The target is a site-specific integrase from Eubacteriales, or possibly one domain of it, and belongs to a class of enzymes that recombine DNA at defined sequences. The binding site is a stretch of helical surface flanked by loops, where nonpolar side chains lie among charged and polar ones. Facing it is a minibinder of 63 residues in three helices. All structures and outcomes here are computed predictions, and none has been measured in an assay.

Target sequence: MPQVWSPEEIDKILAVIDTANPVGRRNYAIFLLLARTGLRISDVLGLKFSNINWKENCISLSQQKTGNALSLPLSKELGMAIISYLQDGRPQSSSAFIFLSHNAPFQPLGEHNNFNPEFHKYLRRAGIAIPTKRHTGVHTIRHSFATNMLRKGTPVQDVSQILGHSNISVTETYLRVDIEHMRLCSLSLEGLL

Starting binder: QKSNIFANFEKYTDEQWEEFNKIAAEIQEYYKKLEEAGGENAVQEFIDLLLKAVKEFEEKLKQ

Folding the sequences together gives this model.
Amino acid sequence: MPQVWSPEEIDKILAVIDTANPVGRRNYAIFLLLARTGLRISDVLGLKFSNINWKENCISLSQQKTGNALSLPLSKELGMAIISYLQDGRPQSSSAFIFLSHNAPFQPLGEHNNFNPEFHKYLRRAGIAIPTKRHTGVHTIRHSFATNMLRKGTPVQDVSQILGHSNISVTETYLRVDIEHMRLCSLSLEGLL
Amino acid sequence: QKSNIFANFEKYTDEQWEEFNKIAAEIQEYYKKLEEAGGENAVQEFIDLLLKAVKEFEEKLKQ
């Protein structure tokens, strides 16, 4: 079972990232993207400058895992975090990828980077317990994003679109505990009719 | 010389952010044309122009 982090826990994780140094500025932008968009880590690390549409204020990409097209809002918060990384963090490079390794030759971060050690470091800094009987990798940020949207009343259909799922069944499977609870509540109401 | 993302987030009004986005979109269109023409360092030129626009906005905010 993936761990579900509350919105408050997510904000604590973001707050402990030290943005006074180049690696911290990079990691802040990466984790902010994960937290605010629910993107997979591989899709965040694969972002190019061409994926940012400044005219329409959106991030447009083809998901690496599925090939599905996805378009997400670019908030002021996200845009400023990316600019801050470019300004005082990103090494000089002709690479079209936004996020780079800070070890020479400063190449794009590959799909082998999962950022789990960084995430666990930030959990510990934030004083957040890391449960031993749950999955606690970076993918749990996307799981938490979707779960928290459902708990706030976002329709499953809209959550599925935001995550770029090909059908509602994939979203329901990913979040089965909360969706099963909502189905049981719905069946109870139908029993009254 | 200090650039602090947290200090600058609160300074941009939504209107200023929209104005910046128009400038960034124009720079991005220039970059697309440069890349199509086979220009070297198109990405780095885009980054340089974008950061120049940020610097000019930050200077205006200090007024």

Every replacement is made in the binder, and each design is built on and compared with the best design so far, initially the starting one.

Under F9D and W17F, the interface is predicted to become weaker. In helix 1, F9 lies against the target's E77 and M80, whereas aspartate meets only K76. In helix 2, W17 spans the target's W54, K76, G79, M80 and I83, of which phenylalanine keeps only K76 and M80. Lost nonpolar coverage is the likely cost, though either replacement could be responsible.

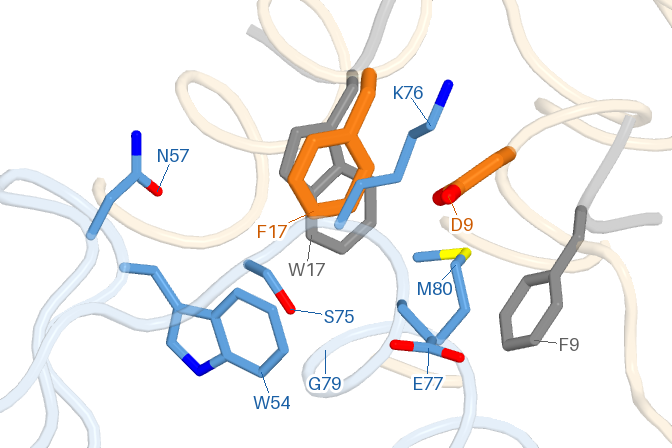
W17F and F9D near the target's W54, K76, E77 and M80, with old side chains gray, new ones orange and target residues blue. Dashes in these pictures mark polar contacts in a single prediction; the text follows the consensus of the predictions, so the two can differ.

The F6H and L51F changes seem to hurt predicted binding. Histidine in helix 1 keeps the target's Y28 but loses T19, and phenylalanine in helix 3 keeps Q87 but loses L86. The binder's F9 now reaches Y28, apparently without making up the difference.

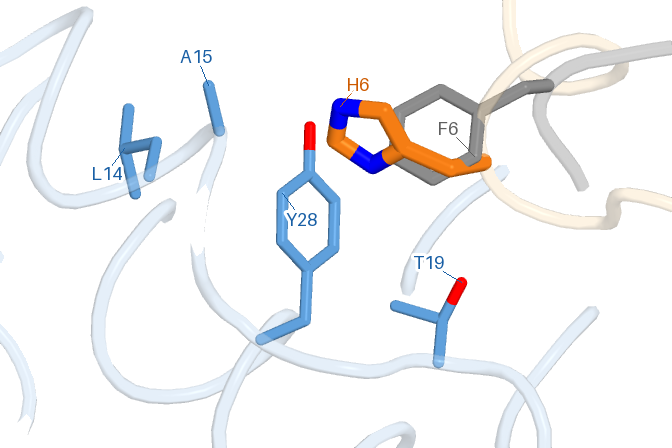
F6H beside the target's T19 and Y28.

Bearing N8H and F46V, the binder is predicted to bind far less strongly, and the model cannot place it with confidence. N8 in helix 1 only grazes the target's M80, while F46 in helix 3 rests on its F49. Shrinking F46 may undermine that contact or the binder's own core, but the new contacts are unknown.

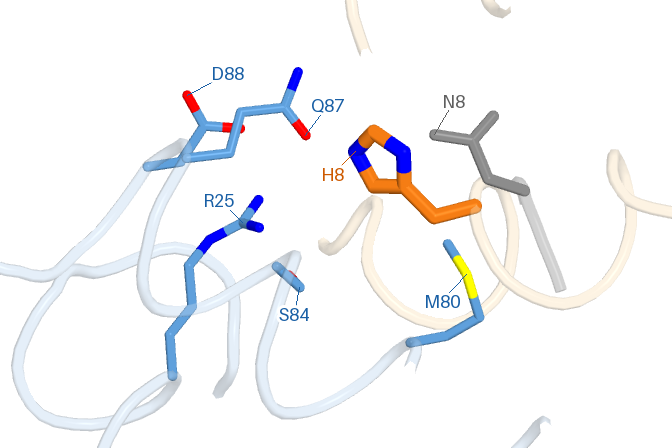
N8H near the target's M80, S84 and Q87.

For the F9I and L50A variant, predicted binding strength shrinks sharply, again with no reliable placement. F9 gives up the ring that covers the target's E77 and M80. L50 in helix 3 scarcely reaches the target's W54 and L86, so any harm from alanine might arise within the binder's fold.

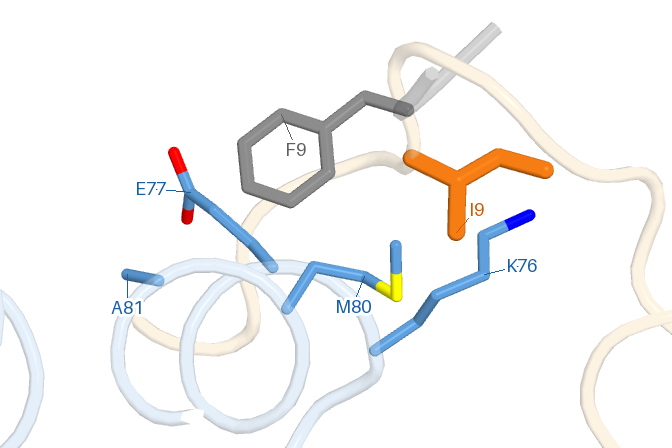
F9I, laid onto the earlier design's pose, near the target's K76, E77 and M80.

The computed verdict on F20N is reduced binding. F20 in helix 2 presses on the target's I83, which the small, polar asparagine hardly reaches. The binder's E18 gains a hydrogen bond to the target's N57, but its Q28 loses one to the W54 backbone. I83 appears to need a nonpolar partner.

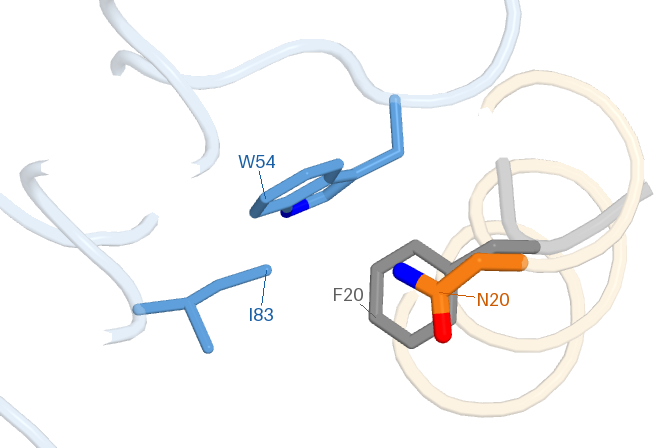
F20N beside the target's W54 and I83.

Under S3A, the modelled interface becomes neither stronger nor weaker. Neither serine nor alanine in this N-terminal loop contacts the target consistently, and the starting design stays in place.

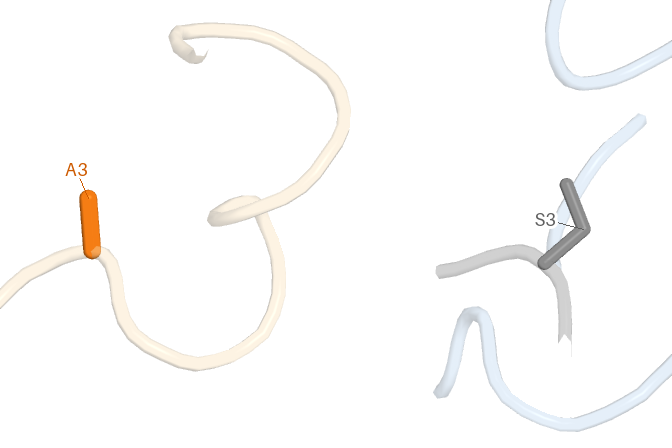
S3A, with the old binder laid onto the new pose and no target residue close enough to draw.

The N21T change seems to help predicted binding. Asparagine in helix 2 hydrogen bonds to the target's N57, whereas threonine settles against W54. Its methyl group plausibly gains more on the indole ring than is lost with a hydrogen bond that water can also supply. N21T is carried forward.

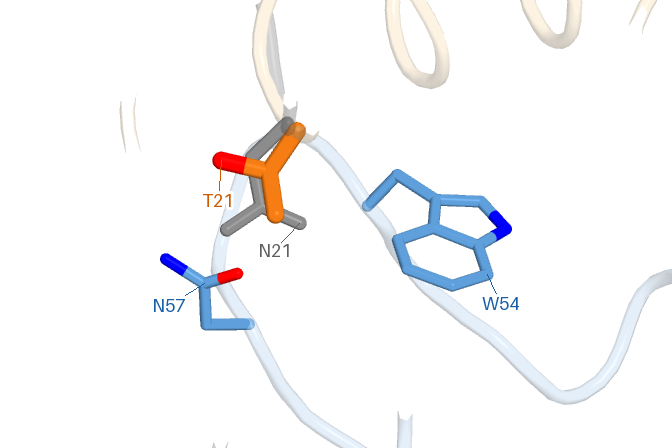
N21T beside the target's W54 and N57.

Bearing S3A and A24M, the binder has about the same predicted strength. Position 3 loses a marginal contact with the target's R25, and methionine in helix 2 lies on W54 as alanine does. Helix 3 adds contacts with the target's L86 and Q87 without evident benefit, and neither replacement is kept.

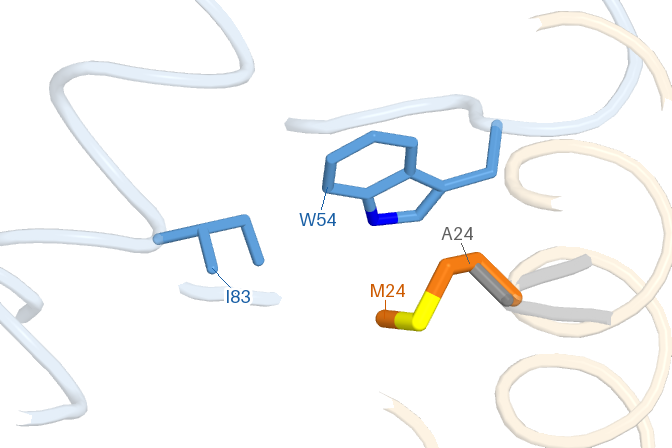
A24M beside the target's W54 and I83.

For the F6L and Q44D variant, predicted binding strength grows greatly. In the best design so far, F6 lies only on the target's S84, but leucine fits among Y28, M80, A81 and S84. In helix 3, aspartate rests on the target's S94, in a loop that glutamine merely brushes. The binder's I5 also gains M80 and I83, and its Q28 bonds to the target's F49 backbone. Closer seating of helix 1 is a plausible cause, although the replacements are not tested separately. Both are carried forward.

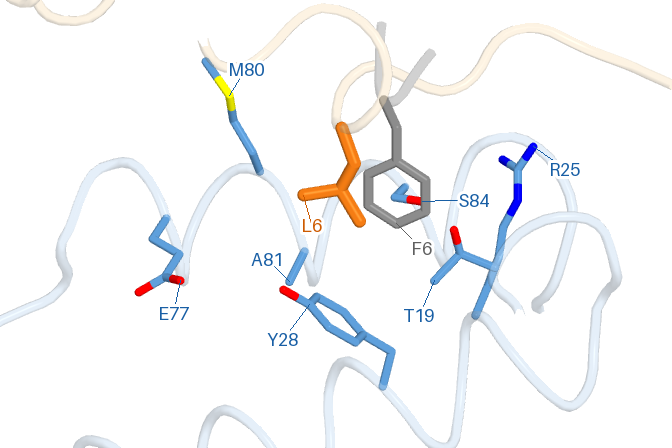
F6L among the target's Y28, M80, A81 and S84.

The computed verdict on L6M and A25G is reduced binding. Methionine retains only the target's S84, losing Y28, M80 and A81. Glycine in helix 2 removes the methyl group that meets the target's W54 and K55, and may also loosen the helix. The binder's Q28 no longer packs against W54 either.

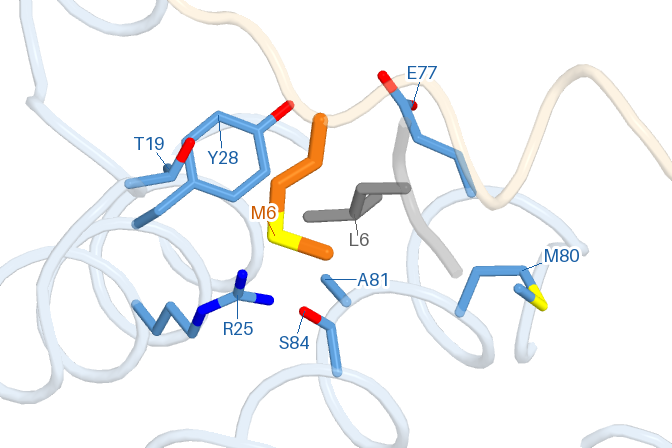
L6M near the target's Y28, M80, A81 and S84.

Under L51Y, the interface is predicted to become weaker. Like phenylalanine before it, tyrosine keeps the target's Q87 but loses L86. The binder's V43 also leaves the target's S95 and A96, and its I47 leaves F49, suggesting that an aromatic ring here displaces helix 3.

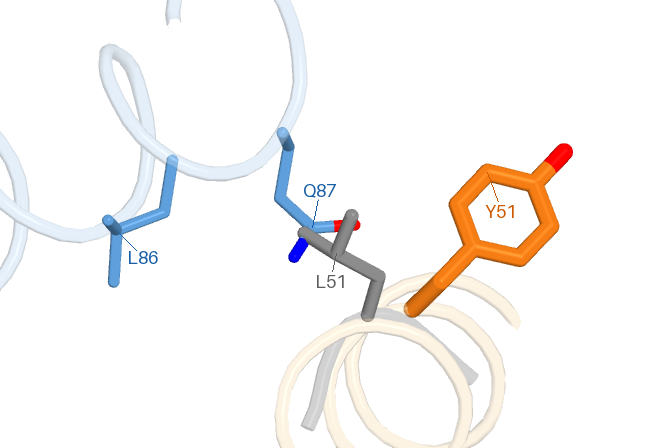
L51Y beside the target's L86 and Q87.

The K2R change seems to hurt predicted binding. Lysine in the N-terminal loop lies against the target's D88, whereas arginine forms a salt bridge with its D18. The binder's I5 shifts from the target's M80 and I83 to T19 and Y28, and L6 loses Y28. The new charge pair may come at the expense of better nonpolar packing.

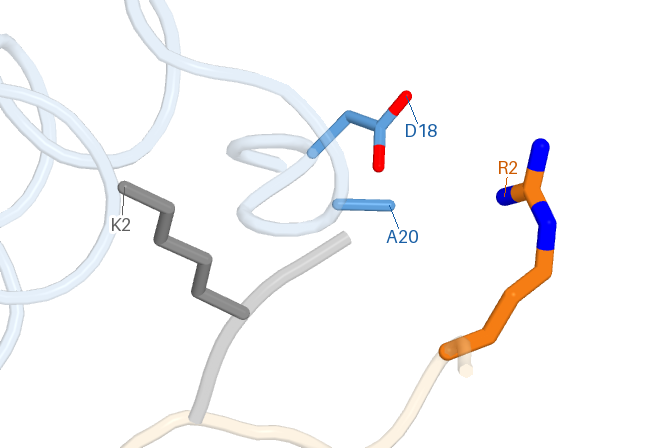
K2R near the target's D18 and A20, with the old binder laid onto the new pose.

Bearing F9M and G39D, the binder is predicted to bind more strongly. Methionine keeps phenylalanine's contacts with the target's K76, E77 and M80 and adds a backbone hydrogen bond to K76. That bond also appears in the unfavorable design containing F9D, so its pairing with a flexible, nonpolar side chain may be what matters. Position 39, in a loop, makes no lasting target contact before or after, though an indirect contribution is possible. Both replacements are carried forward.

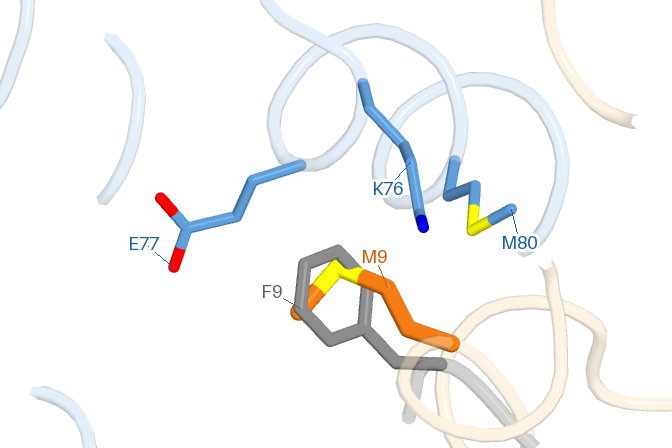
F9M beside the target's K76, E77 and M80.

For the Y12W and E40P variant, predicted binding strength persists, and neither loop replacement is kept. Tryptophan preserves the backbone hydrogen bond to the target's K76 but loses M80, while proline, like glutamate, only skims its S94. New packing on the target's F49, I83 and L86 may offset the loss of contacts from the binder's S3 and N4 to R25 and S84.

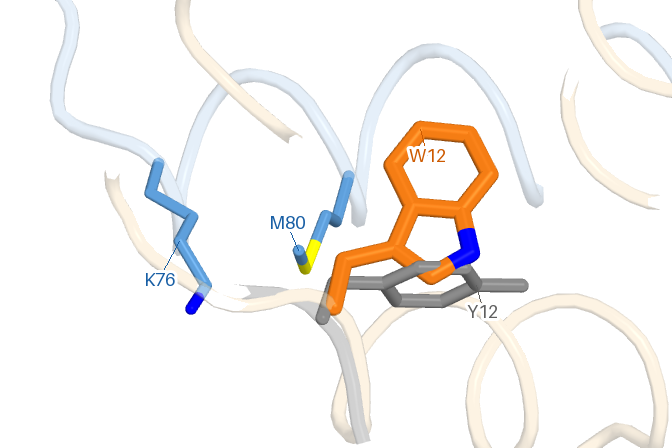
Y12W beside the target's K76 and M80.

The computed verdict on L6D and E58D is reduced binding. D6 hydrogen bonds to the target's Y28 but gives up leucine's packing on Y28, M80 and A81, a patch probably ill suited to a charge. In helix 3, the shorter D58 loses glutamate's hydrogen bond to the target's Q87. The binder's S3 and N4 also lose their contacts.

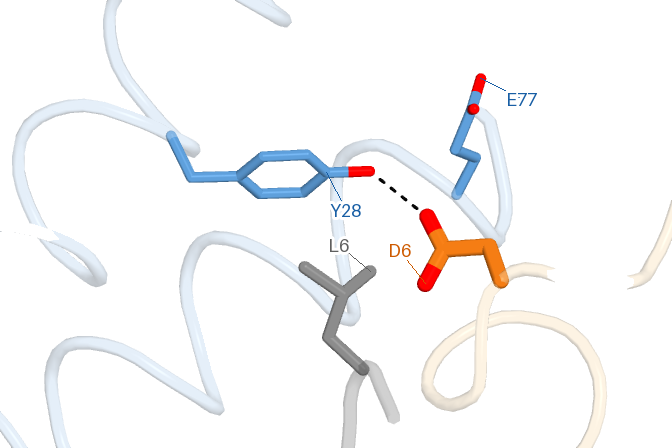
L6D near the target's Y28 and E77, with the old binder laid onto the new pose.

Under A7K, the modelled interface becomes weaker. Neither side chain at this helix 1 position holds a target contact, so the effect is presumably indirect. The binder's S3 and N4 release the target's R25 and S84, while its I5 picks up T19, Y28 and S84.

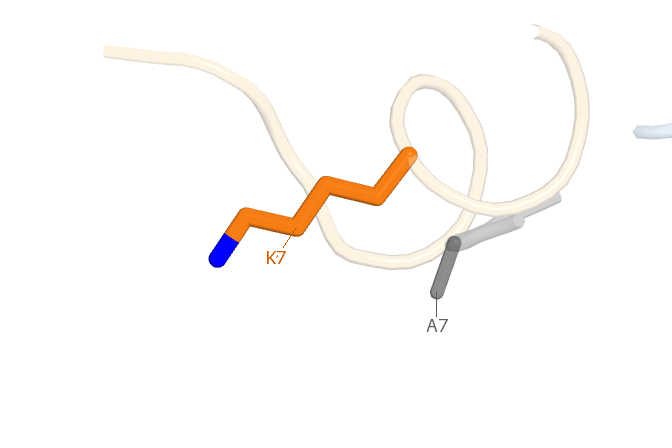
A7K, with no target residue close enough to draw.

The S3R change seems to hurt predicted binding. In the best design so far, S3 makes a backbone hydrogen bond to the target's R25, while arginine finds no stable partner. The binder's N4 loses R25 and S84, and its I5 loses M80. Repulsion from R25 could explain the rearrangement.

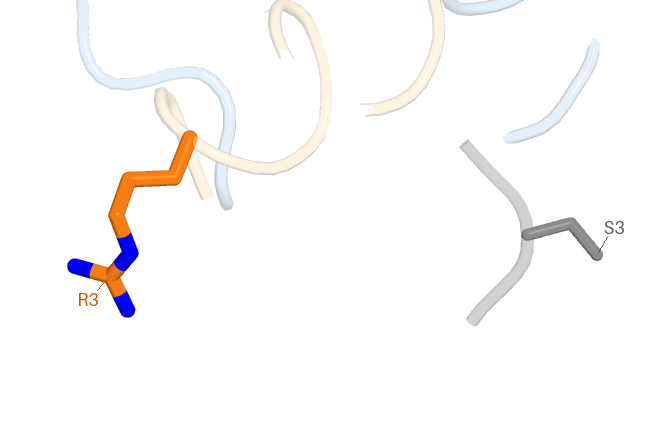
S3R, with the old binder laid onto the new pose and no target residue close enough to draw.

Bearing K2R and S3R together, the binder is predicted to bind less strongly. R2 loses lysine's faint contact with the target's D88, and R3 trades the bond to R25 for a glancing touch on T19. The binder's N4 and I5 suffer the same losses as under S3R alone.

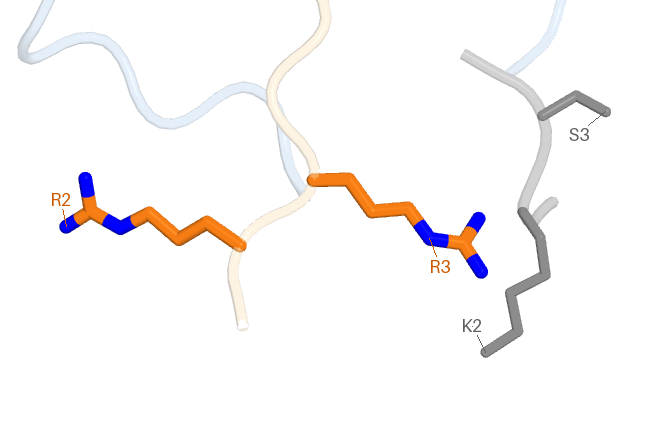
K2R and S3R, with the old binder laid onto the new pose and no target residue close enough to draw.

The best design overall carries F6L, F9M, N21T, G39D and Q44D. It is predicted to bind far more strongly than the starting design, with a confidently modelled interface.

Final binder: QKSNILANMEKYTDEQWEEFTKIAAEIQEYYKKLEEAGDENAVDEFIDLLLKAVKEFEEKLKQ

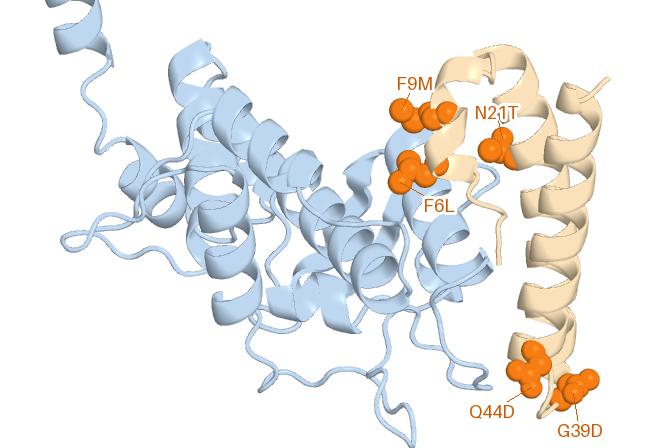
The whole final complex, with the target pale blue, the binder pale orange and side chains that differ from the start as orange spheres.

The predictions favor nonpolar coverage of the target's W54, M80 and I83. On the binder, this means leucine at 6, methionine at 9, large aromatics at 17 and 20, and threonine and alanine at 21 and 25 against W54. In helix 3, V43, F46 and I47 cover the target's F49, while leucine at 51 reaches L86 where aromatics do not. Polar contacts complete the interface: the binder's D14 pairs with the target's K76, Q28 bonds to the backbone around W54, D44 to Q92, and E58 to Q87. Support for many of these preferences comes from paired replacements or modelled contacts alone.

The predictions disfavor polar or charged side chains at binder positions 6, 9 and 20, and smaller ones at 17, 25, 46 and 50, although of these only position 20 is tested by itself. They also disfavor arginine at 2 or 3 and lysine at 7, each of which accompanies a rearrangement of the binder's N-terminal contacts.